Nanobody mutations against a DNA polymerase beta-like domain

The starting design is a nanobody modelled against a DNA polymerase beta-like N-terminal domain-containing protein from a Candidatus Staskawiczbacteria bacterium. Every structure and binding effect described here is computed, not measured.

Target sequence, possibly one domain of the protein: MLNKKIVKILYGIEELLKIKGVPFKPSAYHKAALSLENLEQDVSFIYEKDGLKGLEKISGVGKSIAKKIEEYMKKGRINYYEN

Starting nanobody, numbered sequentially rather than by an antibody scheme: EVQLVESGGGLVQAGGSLRLSCAASGFTFSPIAMYWYRQAPGKEREWVAAIMRSGKAYYADSVKGRFTISRDNSKNTVYLQMNSLKPEDTAVYYCNVLARTSRTDAEHYWGQGTQVTVSS

The predicted pose of the binder on its target:
């Protein structure tokens, strides 16, 4: 499943935010990553069927994180995690 | 071994057309998504277009209406039809393929790129 690839990206963003000392946001990324790890459905199918609204139904995935998943699907990367 | 081979680049006058191909081989599973990127001299690599397994396509605003991405899943090949070419489309075009490496993992693979030069 593609979910494992996205989970690694979300954990990477969490770590970057912790290094920068950003409050609150790291825990949101952690929760989203855990939810995707346990998700039985492939996130790529959820996005192709229901778009952002489908992604936002995933526990821990709010509008901001859903937009990052969309960016990954459309571009194959996320801006501050690319390269 | 996974290999990506781009072809179809060249020199063309403004207003002309080119069709790029990227033949992907060595995959156990059909690619999940296929992408085109480009990099102009002195600029960062930029996303151009994407096509999903389902055939759904997405485009950067700068190419929308002029470029068409398509894929042939039986050949694991992605195409970029480029019409109404402009000098600012001059770049090295790279294909990128997202494909499963196992039941649980996926990776991105990059081609070597093909040069597109649009003269005015």
């Amino acid at each position: 499943m593609l979910n494992k690839k996205i989970v690694k990206i979300l954990y990477g963003i969490e770590e970057l935010l912790k290094i920068k000392g950003v409050p609150f946001k790291p825990s949101a990324y952690h929760k989203a990553a855990l939810s995707l790890e346990n998700l039985e459905q492939d996130v790529s199918f959820i996005y192709e069927k229901d778009g952002l609204k489908g992604l936002e139904k995933i526990s821990g995935v709010g509008k901001s994180i859903a937009k990052k998943i969309e960016e990954y699907m459309k571009k194959g990367r996320i801006n501050y995690y690319e390269n | 071994e996974v290999q990506l081979v781009e072809s179809g680049g060249g020199l063309v006058q403004a207003g002309g057309s080119l069709r790029l191909s990227c033949a992907a081989s060595g995959f156990t599973f059909s690619p999940i998504a296929m992408y085109w990127y480009r990099q102009a001299p002195g600029k960062e690599r930029e996303w151009v277009a994407a096509i999903m397994r389902s055939g759904k396509a997405y485009y950067a605003d700068s190419v929308k209406g002029r470029f068409t991405i398509s894929r042939d899943n039986s050949k694991n090949t992605v195409y970029l039809q480029m019409n109404s070419l402009k000098p600012e489309d001059t770049a090295v075009y790279y294909c990128n393929v997202l494909a499963r490496t196992s039941r649980t993992d996926a990776e991105h693979y990059w081609g070597q790129g093909t040069q597109v030069t649009v003269s005015s």

The nanobody's Tyr35, Tyr37 and Trp47 hydrogen-bond to the target backbone at Met73, Lys75 and Lys74 respectively, where a helix ends. CDR2 meets target Glu48, Met73 and Lys74. CDR3 reaches the target's N-terminus, from Met1 to Lys5, as well as Tyr72 and Gly76. Each step makes one mutation in the parent, the best design so far.

Step 1. Problem: What does glycine in place of Asp105, in the binder's CDR3, do? Solution: Predicted binding is far weaker. The aspartate forms a salt bridge with target Lys4, whereas the variant has no reliable placement. Lost charge or a floppier loop could be responsible.

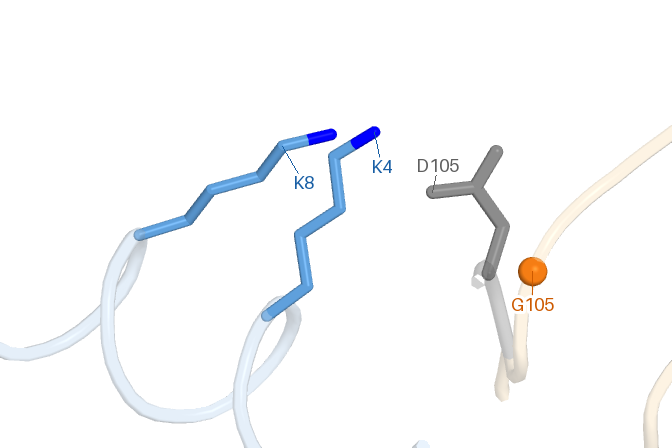
Glycine in place of Asp105, overlaid on the parent's pose near target Lys4 and Lys8, with the old side chain gray, the new residue orange and target residues blue. The close-ups each come from a single predicted structure, whose polar contacts are dashed; the description keeps to bonds found in a majority of the models.

Step 2. Problem: How does threonine in place of the binder's Tyr35, in CDR1, fare? Solution: Computed binding goes down sharply. Tyrosine hydrogen-bonds to the backbone of target Met73 and rests against Lys74, Lys75 and Gly76. Threonine's hydroxyl probably cannot reach that far, and no dependable pose emerges.

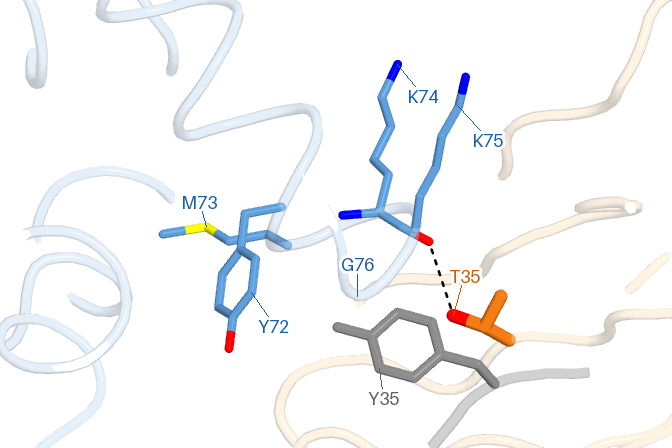
Threonine in place of Tyr35, with target Tyr72 through Gly76.

Step 3. Problem: What follows from arginine in place of Tyr58, in the binder's CDR2? Solution: Predicted binding is greatly reduced. The ring lies against target Lys74, while the variant's position is uncertain. Arginine may put one positive charge beside another.

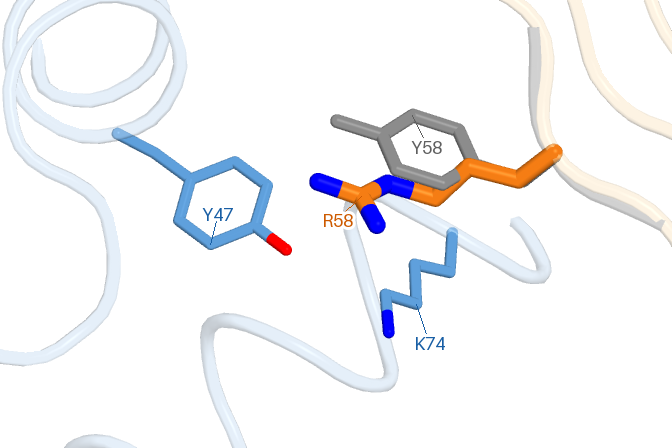
Arginine in place of Tyr58, overlaid on the parent's pose near target Tyr47 and Lys74.

Step 4. Problem: And leucine in place of the binder's Tyr58? Solution: Predicted binding is much weaker, again without a trustworthy pose. Leucine is uncharged, so repulsion cannot be the whole explanation. Target Lys74 may need a broad aromatic face to lie on.

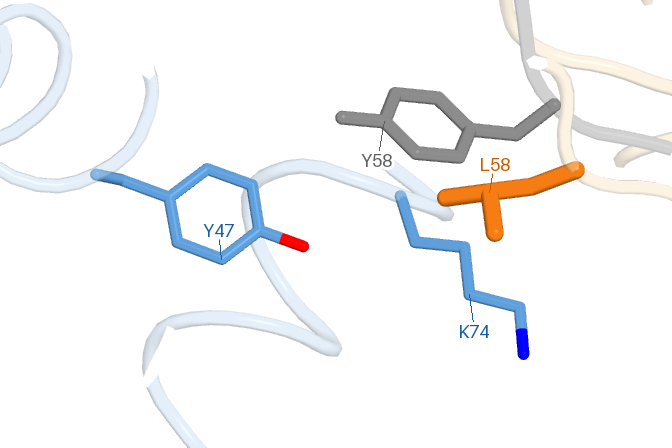
Leucine in place of Tyr58, with target Tyr47 and Lys74.

Step 5. Problem: What about lysine in place of the binder's Tyr58? Solution: Computed binding goes far down, and the complex is poorly defined. All three replacements remove the ring beside target Lys74, making that loss the likeliest common cause.

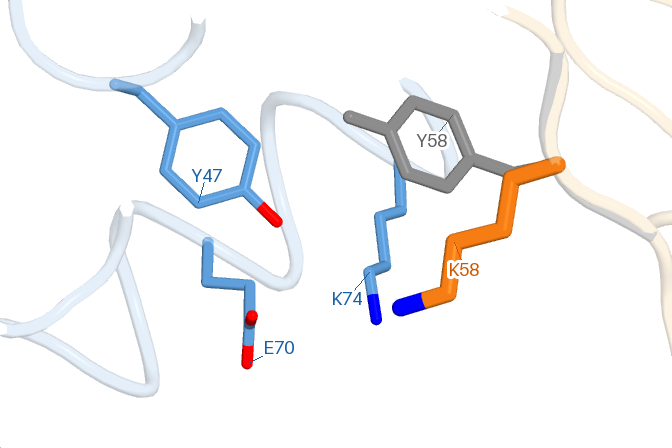
Lysine in place of Tyr58, overlaid on the parent's pose near target Tyr47, Glu70 and Lys74.

Step 6. Problem: What is the effect of glutamine in place of His108, in the binder's CDR3? Solution: Predicted binding is heavily reduced. Histidine nestles against target Tyr72 and Gly76, hydrogen-bonding to the former's side chain and the latter's backbone. Glutamine is polar but perhaps lacks the shape, and this variant cannot be placed reliably.

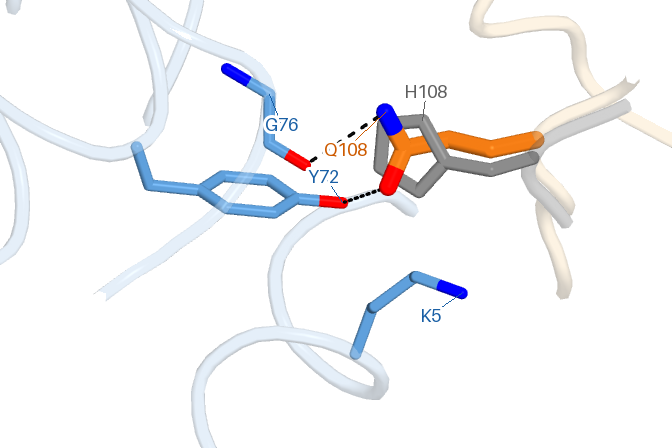
Glutamine in place of His108, with target Lys5, Tyr72 and Gly76.

Step 7. Problem: How does the binder respond to arginine in place of Asp105? Solution: Predicted binding is far weaker, with no settled pose. The salt bridge partner of target Lys4 becomes a like charge. As with glycine, removing an acid from this loop may be what matters.

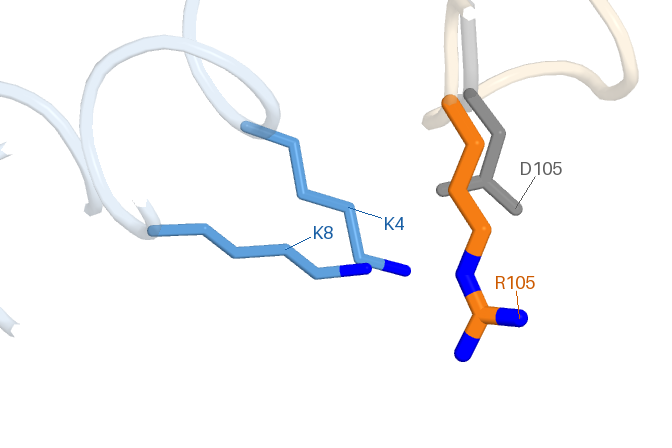
Arginine in place of Asp105, overlaid on the parent's pose near target Lys4 and Lys8.

Step 8. Problem: What does arginine in place of Met52, in the binder's CDR2, do? Solution: Computed binding goes down steeply. Methionine fits against target Glu48 and Met73, whereas the variant finds no convincing arrangement. A bulky charged group may suit this partly nonpolar spot poorly.

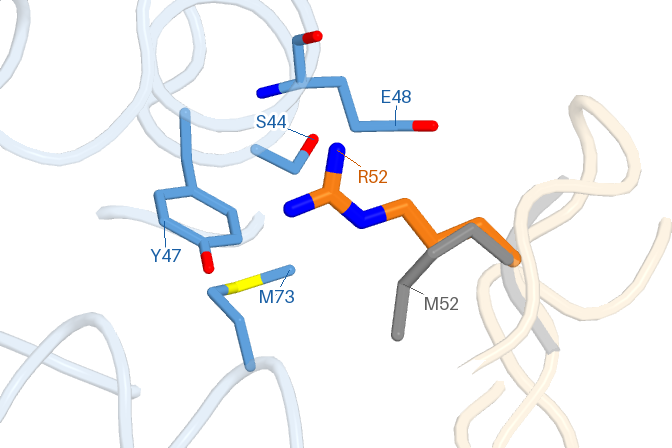
Arginine in place of Met52, overlaid on the parent's pose near target Ser44, Tyr47, Glu48 and Met73.

Step 9. Problem: What happens with aspartate in place of Thr104, in the binder's CDR3? Solution: Predicted binding is improved, and this design becomes the parent. Threonine only grazes target Met1 and Lys4, while aspartate sits against Lys4. Neighbouring Asp105 loses its salt bridge to that lysine, so this particular pairing appears dispensable. Extra negative charge near the lysine-rich helix may explain the gain.

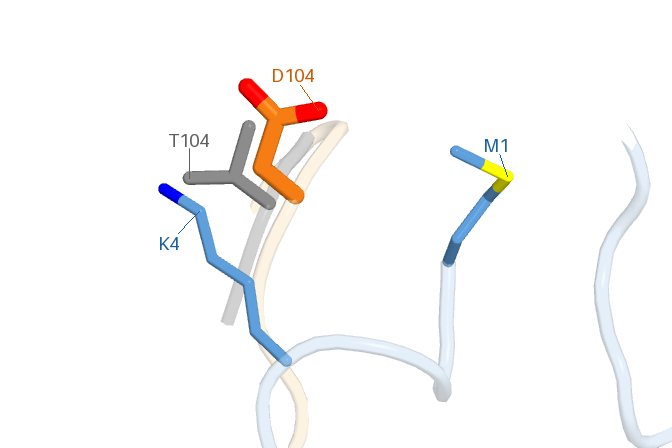
Aspartate in place of Thr104, with target Met1 and Lys4.

Step 10. Problem: With Asp104 now in the binder, how does glutamine in place of His108 fare? Solution: Predicted binding is weaker than the parent's. Glutamine keeps the contact and backbone hydrogen bond with target Gly76 but loses both interactions with Tyr72. This suggests that histidine's value lies in engaging both residues.

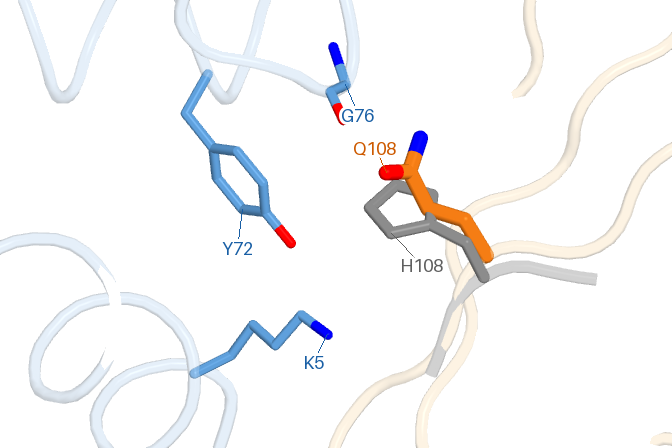
Glutamine in place of His108, with target Lys5, Tyr72 and Gly76.

Step 11. Problem: On the same parent, what does arginine in place of Met52 do? Solution: Computed binding goes down a long way. Arginine trades methionine's packing for a salt bridge with target Glu48. Meanwhile binder Tyr35 loses its hydrogen bond to Met73, Arg53 its contact with Phe45, and Ser54 its backbone hydrogen bond to Glu48. The new charge pair seemingly costs the surrounding fit.

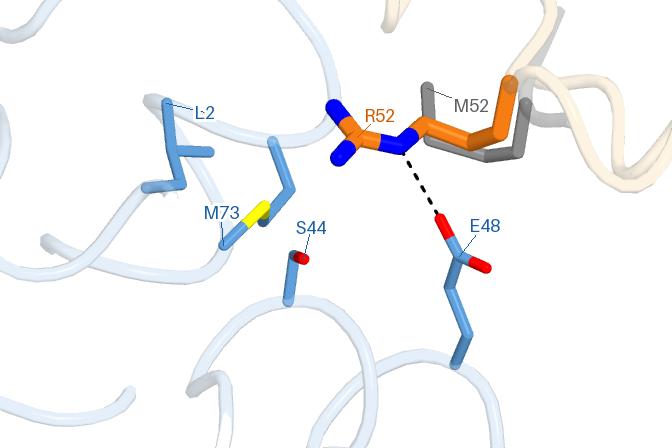
Arginine in place of Met52, with target Leu2, Ser44, Glu48 and Met73.

Step 12. Problem: What comes of phenylalanine in place of the binder's Tyr35? Solution: Predicted binding is much reduced, and the pose becomes unreliable. The ring remains, but the hydroxyl that bonds to the backbone of target Met73 is gone. Taken with the threonine result, this suggests a need for a hydroxyl held at tyrosine's reach.

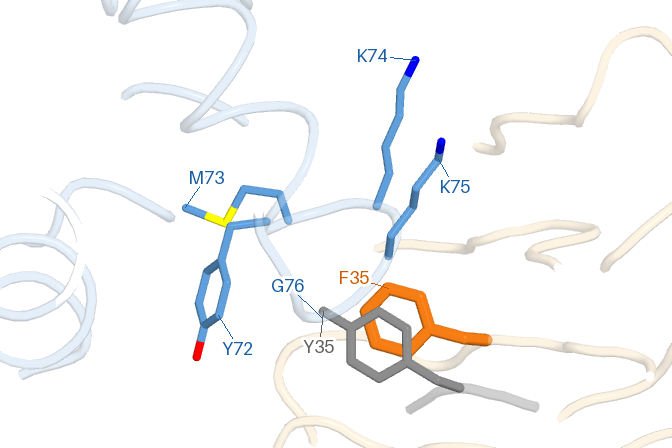
Phenylalanine in place of Tyr35, with target Tyr72 through Gly76.

Step 13. Problem: How does methionine in place of Arg100, in the binder's CDR3, fare? Solution: Predicted binding is stronger, and the mutation joins Asp104 in the new parent. Arginine hardly reaches target Met1, whereas methionine settles against it. Nonpolar contact probably helps, as may removing a positive charge near the target's lysines.

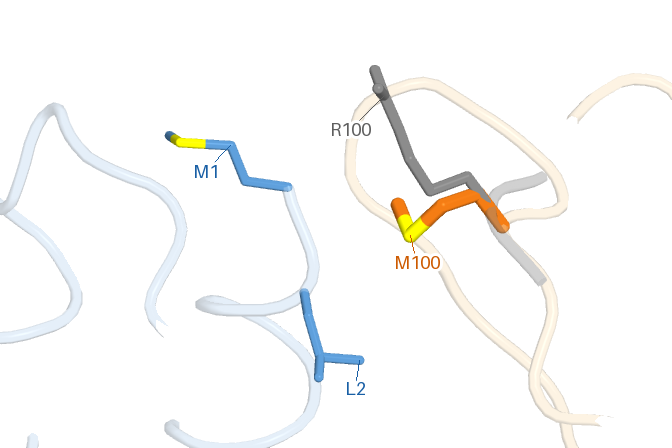
Methionine in place of Arg100, with target Met1 and Leu2.

Step 14. Problem: What does glutamate in place of the binder's His108 do? Solution: Computed binding goes down. Glutamate gives up the interactions with target Tyr72 and Gly76 for a salt bridge with Arg77. Binder Met100 gains contact with Leu2, and Ala106 a backbone hydrogen bond to Lys5, but these apparently do not compensate.

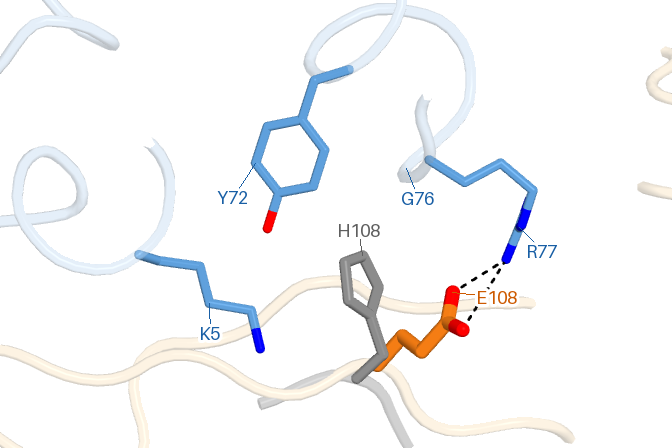
Glutamate in place of His108, with target Lys5, Tyr72, Gly76 and Arg77.

Step 15. Problem: What is the result of proline in place of the binder's Asp104? Solution: Predicted binding is reduced. In this parent, aspartate only brushes target Met1 and Lys4. Proline and binder Ala106 each gain a backbone hydrogen bond with Met1, and Asp105 regains its salt bridge with Lys4. However, binder Ile32 loses contact with Leu2, and Met52 and Ser54 lose interactions with Glu48. A reshaped CDR3 may pull the other loops away.

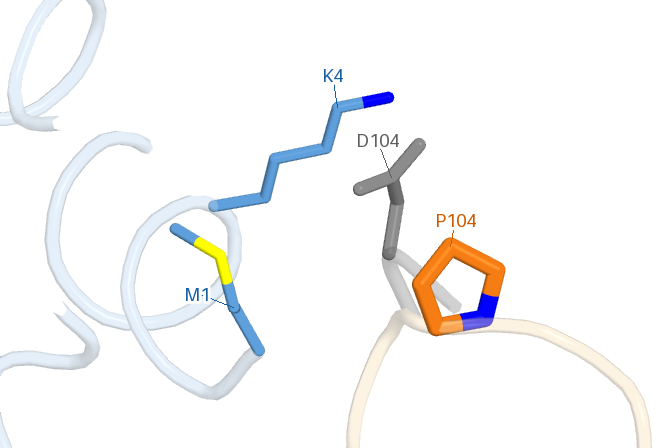
Proline in place of Asp104, with target Met1 and Lys4.

Step 16. Problem: What follows from proline in place of Leu98, in the binder's CDR3? Solution: Predicted binding is far weaker, with no credible placement. Leucine lies against target Leu2 and Tyr72. Proline probably removes that hydrophobic link and may also distort the base of the loop.

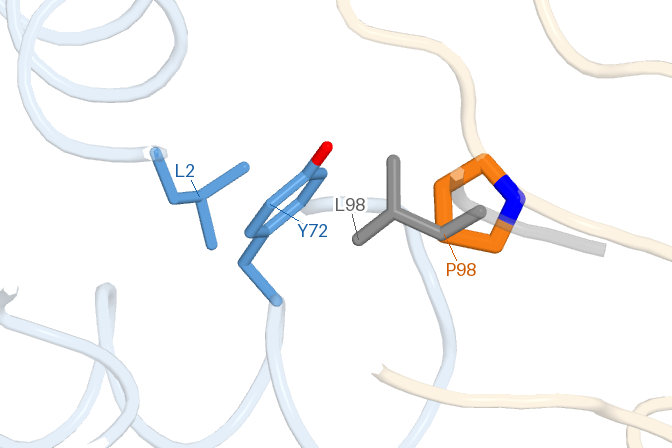
Proline in place of Leu98, overlaid on the parent's pose near target Leu2 and Tyr72.

The best design is that of step 13, with aspartate in place of Thr104 and methionine in place of Arg100. Its predicted binding is far stronger than the starting design's, although the modelled interface carries only moderate confidence.

Final sequence: EVQLVESGGGLVQAGGSLRLSCAASGFTFSPIAMYWYRQAPGKEREWVAAIMRSGKAYYADSVKGRFTISRDNSKNTVYLQMNSLKPEDTAVYYCNVLAMTSRDDAEHYWGQGTQVTVSS

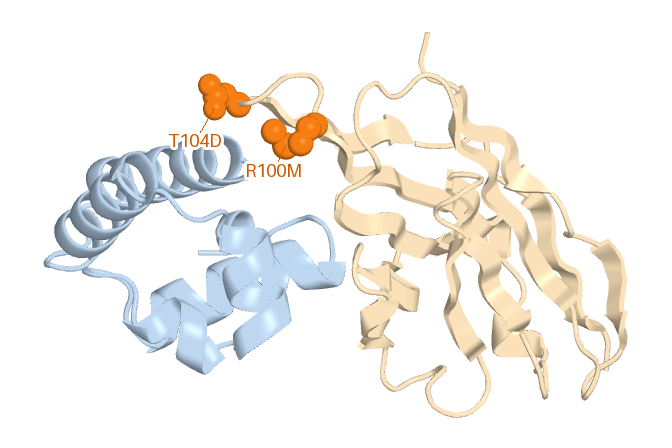
The final complex, with the target pale blue, the binder pale orange and the side chains that differ from the start as orange spheres.

The predictions favor a binder that grips the target from Tyr72 to Gly76. That means tyrosine at binder position 35 to bond with the Met73 backbone, an aromatic ring at 58 beside Lys74, and histidine at 108 bridging Tyr72 and Gly76. Binder Tyr37 and Trp47 add backbone hydrogen bonds, though neither is varied here.

They also favor nonpolar side chains at the flanks: binder Met52 against target Glu48 and Met73, Leu98 against Leu2 and Tyr72, and Met100 against Met1. Near target Lys4, acids at 104 and 105 are preferred, even without a salt bridge in the final model. The predictions argue against positive charge at 52, 58 or 105, proline at 98 or 104, glycine at 105, and new salt bridges that displace existing packing and hydrogen bonds.